User: The target is a ribbon-helix-helix domain-containing protein from an unclassified Tardiphaga: MEKHAVKKRSVVVSGRRTSVSLEDRFWDSLRTIAEAEGKTIGVFVSEIHARGDAVNLSSAIRISILDYVQQKGFDQWRNAMRSPAAVAGAPN

The starting antibody Fv, numbered sequentially along each chain, is: VH: EVQLVESGPALVKPTQTLTLTCSFSGFDPDSKDLGISWIRQPPGKALEWLALIATNYDSTYITYSSSLKTRLTISKDTSKSQVVLTMTNMDPVDTATYYCARIFALGNLLLAMFYLWGRGTLVTVSS VL: QPVLTQPPSASGTPGQRVTISCSGSSSNIGAFSVSWYQQVPGTAPKLLIYGNSDRQSGVPDRFSGSKSATSASLAISGLQSEDEADYYCAALDNSVDLTIVFGGGTKLTVL

Modelled complex:
Amino acid sequence: MEKHAVKKRSVVVSGRRTSVSLEDRFWDSLRTIAEAEGKTIGVFVSEIHARGDAVNLSSAIRISILDYVQQKGFDQWRNAMRSPAAVAGAPN
Amino acid sequence: EVQLVESGPALVKPTQTLTLTCSFSGFDPDSKDLGISWIRQPPGKALEWLALIATNYDSTYITYSSSLKTRLTISKDTSKSQVVLTMTNMDPVDTATYYCARIFALGNLLLAMFYLWGRGTLVTVSS
Amino acid sequence: QPVLTQPPSASGTPGQRVTISCSGSSSNIGAFSVSWYQQVPGTAPKLLIYGNSDRQSGVPDRFSGSKSATSASLAISGLQSEDEADYYCAALDNSVDLTIVFGGGTKLTVL
């Protein structure tokens, strides 16, 4: 399977089962963020859905993950720019 | 339901090596984004961070307490859904409750955010 | 000695507001976000605040966090008897290697 293949996922949104189409990396990110915030995936997705701005739910989820990483990662990126080995030191 | 459970010996003699295991369930241990840390607490004293292991799609990152790094090794056993900590040359001052905790790690983003803790295991170091 | 400095104790009466400080440096709080933990004696710590000011799910909104320069603060308004616990701050630190540091803890007594 392609590692970026889109897969259909079942979630419960506001009491109704629905499906979203997400690549594994986005699905794993969604799960990680929800878990870290003490929420189920369904609760977190319902909050994203309630914003009501997105054309579709899968797109809304991807954008929400991107915004989360950008907001939380901004200071870490700044400090990596000050560190001599931050970019070159990626372990294998 | 996500859970972490520490296991290991309750009693260790001075100079011996301590091996602790953090077993986790209720989440996919093969997920590419996993962060696990060890923290200890001597009786009646403050929390002291020991080590972390964080994995993502391309790499594994490991870091240790600066003062203890020569005595510590952390590793992940993917086949058993476990993270293992070893600490060499144990001394009575190392008597503490040892916790494993899940730390936020998402790609290259690491936050000092320990959002899930095991119940802890008391390790006594005594002759 | 802990890298992050907290007062060893704090106290208040029910209904009051109590603030717990966490003092660090440019290599930790000055560069990275702060988190706060509550520990009831005999139990594991519980995450209250992360990202300086974000509350974990299930934490009452009378708990709030803030950060200015190299110091952070946890505020508890409307103090209740169940708030009696030890409180710890934590942050990343990059003074040598990238590591994590905790404060020394603050014992909060509700009078």

Model: Every structure and binding effect here is a model's prediction, presumably a reasonable guess but not a measurement.

User: The first design changes heavy Ser31 to Lys and Asp33 to Tyr in CDR-H1. Ser31 has no steady contact, and Asp33 grazes target Thr32. What happens?

Model: Predicted binding is improved, making this the baseline. Lys31 meets target Thr32 and forms a salt bridge with Glu35, while Tyr33 lies against target Asp28, Ser29 and Thr32. Both probably suit this acidic helix face, which the shorter residues hardly reach.

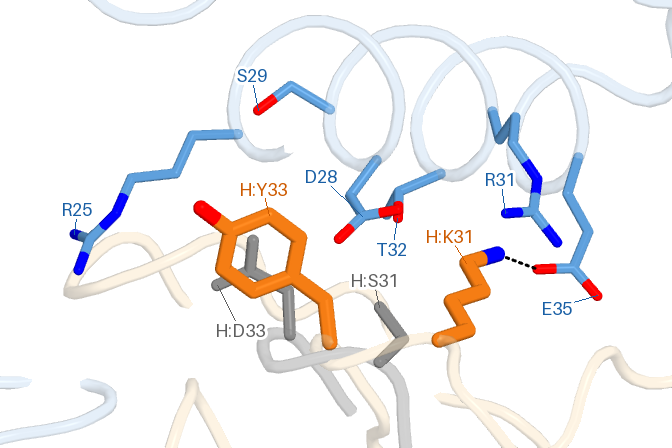
Heavy Ser31 to Lys and Asp33 to Tyr near target Asp28, Thr32 and Glu35, with old side chains gray, new ones orange and target residues blue. The close-ups each come from a single predicted structure, whose polar contacts are dashed; the discussion ignores those that don't recur across predictions.

User: What about light Phe32 to Leu and Asn94 to Phe? They touch target Gln76 and Ala86, respectively.

Model: The pair ranks far worse. With no reliable pose, contacts cannot explain why.

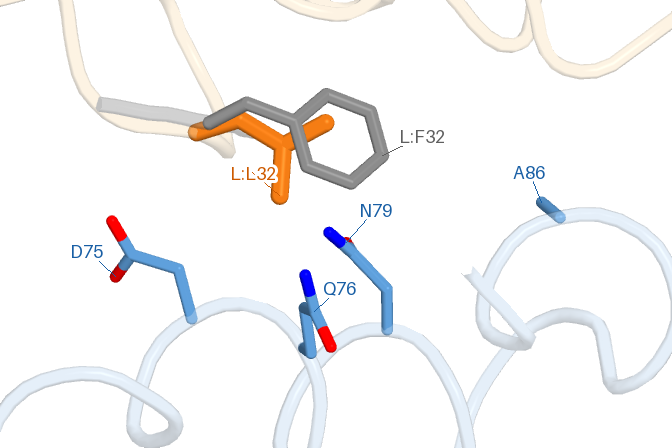
Light Phe32 to Leu, overlaid on the baseline pose near target Gln76.

User: Heavy Lys31 to Asp comes with Met113 to Ile. Lys31 contacts target Thr32 and Glu35, and Met113 rests on target Ala36.

Model: Predicted binding is reduced, and the placement is uncertain. Asp may be repelled by target Glu35, though Ile113 could also be responsible.

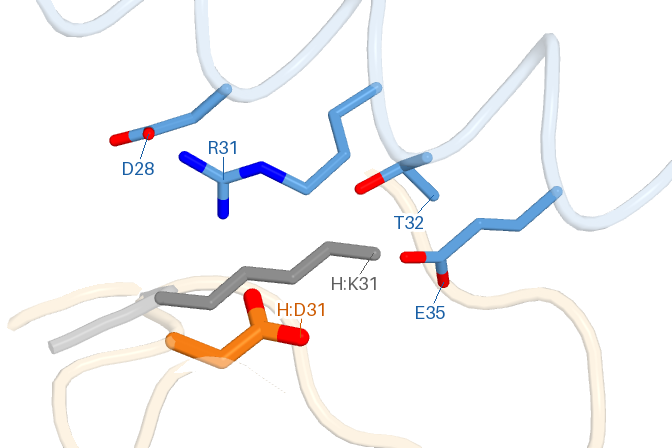
Heavy Lys31 to Asp near target Thr32 and Glu35.

User: And heavy Tyr57 to Glu with light Asn94 to Thr? Tyr57 lies against target Arg25 and hydrogen-bonds to target Asp28; Asn94 touches target Ala86.

Model: This is computed to be unfavorable, with no dependable pose. Replacing a hydrogen-bond donor with an acid beside target Asp28 is one plausible cause.

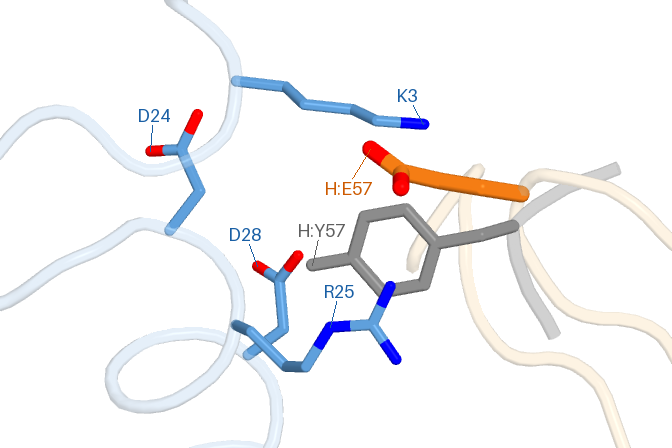
Heavy Tyr57 to Glu near target Arg25 and Asp28.

User: Try heavy Tyr61 to Ser and light Leu98 to Ile. Tyr61 covers target Gly89, Ala90 and Pro91, while Leu98 has no stable contact.

Model: Predicted binding is essentially unchanged, so the baseline stays. Ser61 just brushes target Pro91, and Ile98 reaches target Ala86 and Val87. The changes may offset each other, or these tail contacts may matter little.

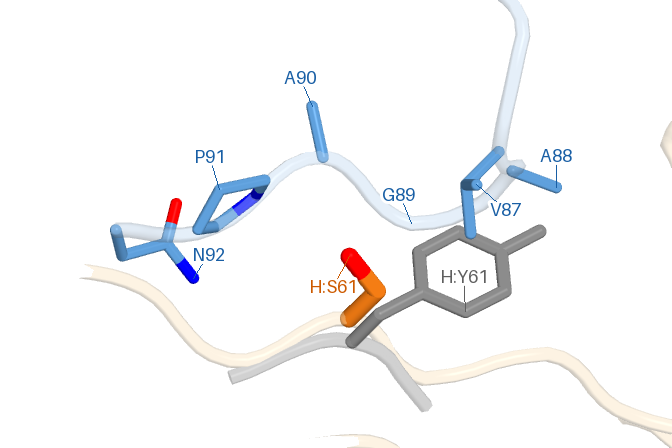
Heavy Tyr61 to Ser near target Gly89, Ala90 and Pro91.

User: How do heavy Leu110 to Ser and light Ala31 to Tyr fare? The old residues hydrogen-bond through their backbones to target Gln76 and Asn79, respectively.

Model: They are predicted to bind far worse. The model cannot settle on a pose, leaving the cause unclear.

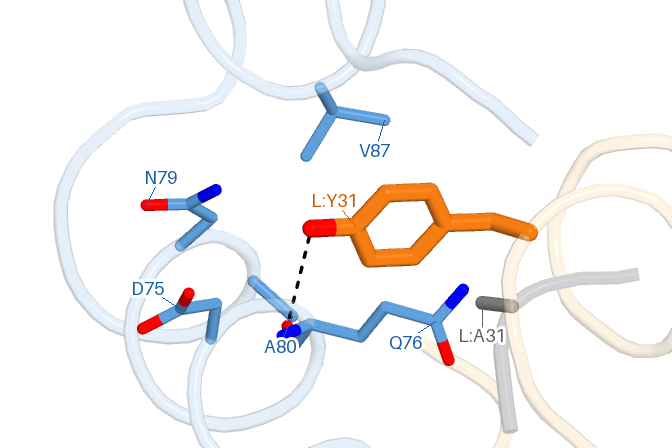
Light Ala31 to Tyr near target Gln76 and Asn79.

User: Suppose light Ala31 to Asn accompanies light Gln56 to Arg. Ala31 bonds to target Asn79; Gln56, in CDR-L2, bonds to the target's Ala36 backbone and touches Glu37.

Model: That ranks better and becomes the baseline. Asn31 rests against target Asn79. Arg56 keeps the old contacts and adds a bond to the target's Glu35 backbone, so its positive charge probably suits this acidic helix end. Heavy Lys31 also trades its salt bridge for contacts with target Asp28 and a bond to Thr32, so credit is hard to assign.

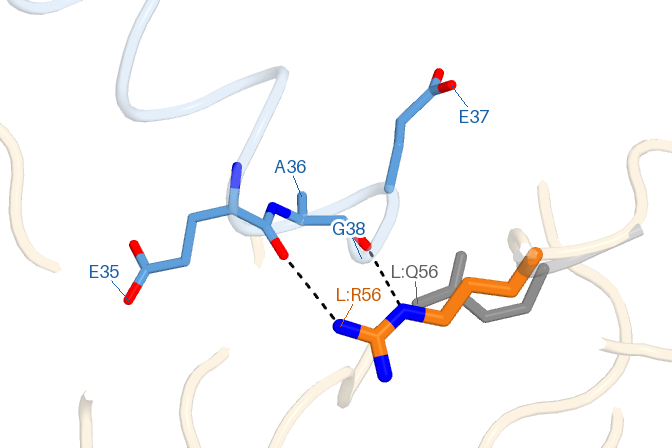
Light Gln56 to Arg near target Glu35, Ala36 and Glu37.

User: Consider heavy Leu106 to Met and Leu111 to Ser in CDR-H3, plus light Asp97 to Gly. Leu106 touches target Ser29, Thr32 and Ile33, Leu111 touches target Lys72, and Asp97 has no steady partner.

Model: The combination is computed to be favorable and is carried forward. Met106 keeps the same neighbors, Ser111 meets target Phe74, and Gly97 stays unengaged. The pose shifts, bringing heavy Ala54 and Tyr61 onto target Trp77 while light Asp54 loses its salt bridge to target Lys72. Covering those target aromatics may explain the gain.

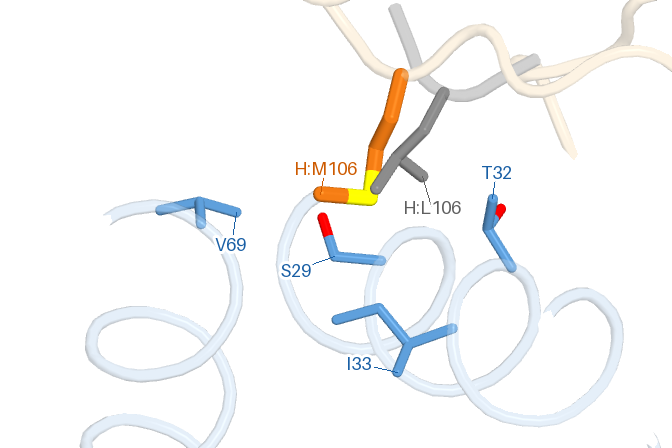
Heavy Leu106 to Met near target Ser29, Thr32 and Ile33.

User: What of heavy Ile103 to Val, heavy Phe114 to Met and light Gly51 to Gln? Neither heavy residue steadily contacts the target, and Gly51 skims target Gly73.

Model: This design is predicted to bind worse. Gln51 bonds to the target's Lys72 backbone and touches Phe74, but light Ser33 and Tyr50 lose hydrogen bonds. The heavy substitutions add no contacts and might weaken the support of CDR-H3.

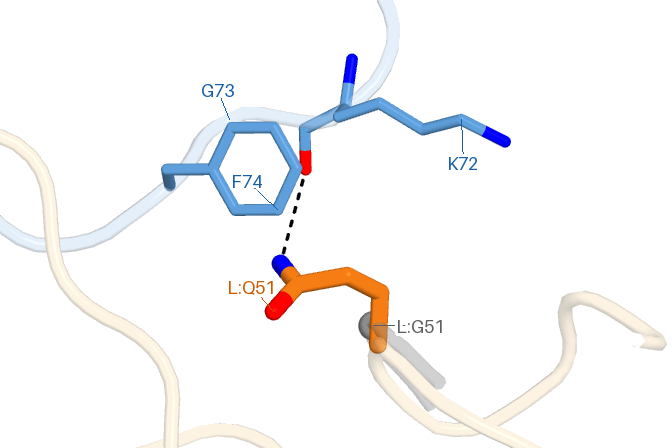
Light Gly51 to Gln near target Lys72, Gly73 and Phe74.

User: Take heavy Asp58 to Glu and Leu109 to Arg. Asp58 grazes target Arg25, and Leu109 sits against target Val69 and Phe74.

Model: Predicted binding is sharply reduced, with no trustworthy pose. A charged side chain probably fits that hydrophobic patch poorly.

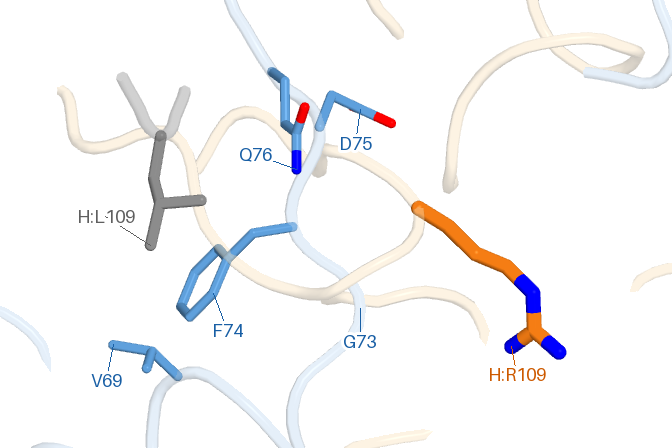
Heavy Leu109 to Arg, overlaid on the baseline pose near target Val69 and Phe74.

User: And heavy Tyr115 to Arg with light Arg56 to Phe? Tyr115 bonds to target Glu35 and covers Ala36; Arg56 bonds to both residues' backbones and touches target Glu37.

Model: These rank far worse. Arg115 still bonds to target Glu35, through the target's backbone, but leaves Ala36. Phe56 touches target Glu37 and Gly38, yet its ring cannot donate hydrogen bonds. Both losses plausibly loosen the hold on the helix end.

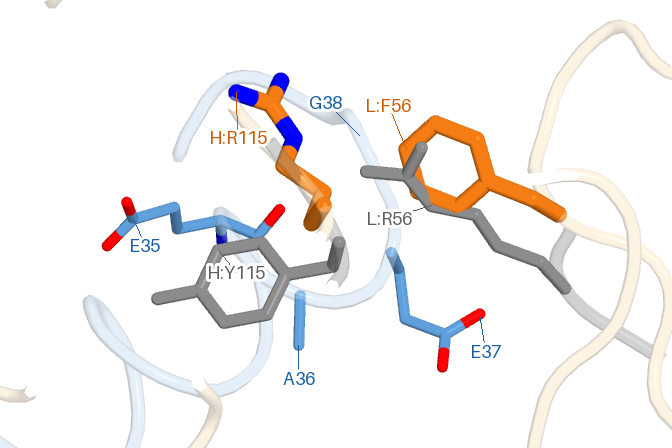
Heavy Tyr115 to Arg and light Arg56 to Phe near target Glu35, Ala36 and Glu37.

User: Light Gly51 to Gln now comes with light Ser95 to Gly. Gly51 skims target Gly73, and Ser95 has no stable contact.

Model: Predicted binding is improved, giving a new baseline. Gln51 again engages the target's Lys72 backbone and Phe74, and Gly95 brushes target Ser83 and Pro84. Light Tyr50 gains a bond to target Lys72, and heavy Leu110 settles against target Asp75 and Gln76. Gln51's earlier setback may therefore reflect its accompanying substitutions, although Gly95 could be what helps here.

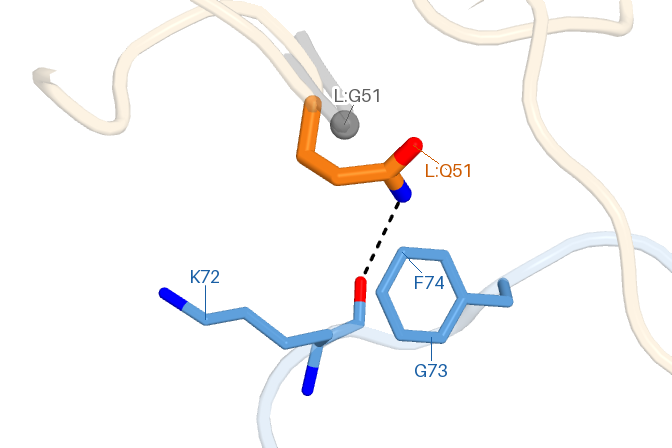
Light Gly51 to Gln near target Lys72 and Phe74.

User: What about heavy Asp28 to Asn with Leu109 to Arg? Heavy Asp28 forms a salt bridge with target Arg31, and Leu109 contacts target Val69 and Phe74.

Model: This is computed to be strongly unfavorable. Asn28 loses its partner, and neighboring heavy Lys31 and Lys32 lose hydrogen bonds. Arg109 keeps both contacts, adds target Gln76 and bonds to the target's Phe74 backbone. Both Arg109 designs fare badly, suggesting a cost to burying charge, but neither isolates it.

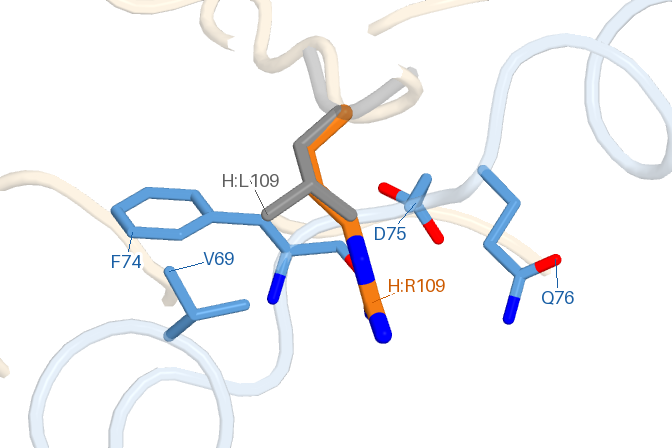
Heavy Leu109 to Arg near target Val69, Phe74 and Gln76.

User: Consider heavy Leu52 to Val, heavy Phe104 to Leu and light Ser57 to Asp. Leu52 touches target Trp77, Phe104 touches target Thr32, Ala36 and Phe74, and Ser57 touches target Lys39.

Model: The design ranks far worse. Leu104 exchanges target Thr32 for Tyr68, and Asp57 stays beside target Lys39. The pose moves, and heavy Val52, Ala54, Tyr61 and Asn108 all lose target Trp77. The smaller hydrophobic side chains probably fail to hold that arrangement.

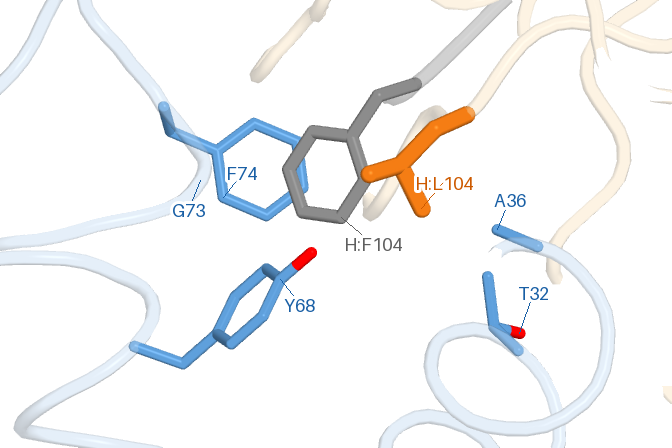
Heavy Phe104 to Leu near target Ala36, Tyr68 and Phe74.

User: How about heavy Tyr33 to Ser, heavy Leu110 to Phe and light Gln51 to Gly? Tyr33 covers target Asp28 and Ser29; Leu110 contacts target Asp75, Gln76, Trp77 and Ala80; Gln51 engages target Lys72 and Phe74.

Model: It is predicted to bind much worse. Ser33 hydrogen-bonds to target Asp28, but Phe110 only grazes target Gln76 and Gly51 has no steady contact. Heavy Leu52 and Ala54 also leave target Trp77. Position 110 may need leucine's shape, since the Ser110 design also fares badly, though other substitutions accompany both.

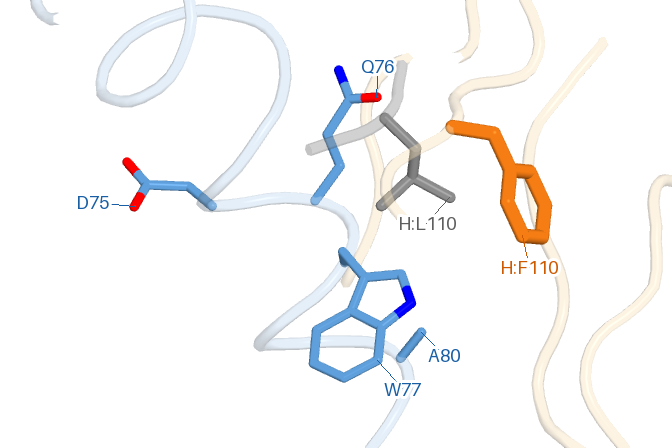
Heavy Leu110 to Phe near target Asp75, Gln76, Trp77 and Ala80.

User: Which design is best overall, and what does this target want?

Model: The baseline that adds light Gln51 and Gly95 is best, ranking far better than the start with a confidently predicted interface. It also carries heavy Lys31, Tyr33, Met106 and Ser111, and light Asn31, Arg56 and Gly97: VH: EVQLVESGPALVKPTQTLTLTCSFSGFDPDKKYLGISWIRQPPGKALEWLALIATNYDSTYITYSSSLKTRLTISKDTSKSQVVLTMTNMDPVDTATYYCARIFAMGNLLSAMFYLWGRGTLVTVSS VL: QPVLTQPPSASGTPGQRVTISCSGSSSNIGNFSVSWYQQVPGTAPKLLIYQNSDRRSGVPDRFSGSKSATSASLAISGLQSEDEADYYCAALDNGVGLTIVFGGGTKLTVL

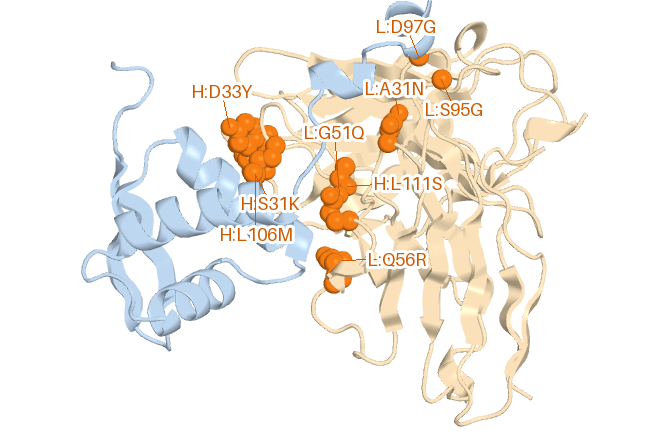
The final complex, with the target pale blue, the binder pale orange and side chains that differ from the start as orange spheres.

The predictions favor hydrophobic cover for target Val69, Phe74 and Trp77, supplied by heavy Leu52, Phe104, Leu109 and Leu110. Along the target helix from Asp24 to Glu37, they favor tyrosines at heavy 33, 57 and 115, with positive residues at heavy 31 and 102 and light 56. Heavy Asp28 and Asp58 pair with target Arg31 and Arg25, while light Tyr50, Gln51 and Asp54 provide polar partners for target Lys72.

Substitutions come in groups, so individual effects remain inferences. Still, the predictions argue against acids at heavy 31 or 57, charge at heavy 109, smaller residues at heavy 52 and 104, replacing heavy Leu110, and giving up the hydrogen bonds of light Arg56.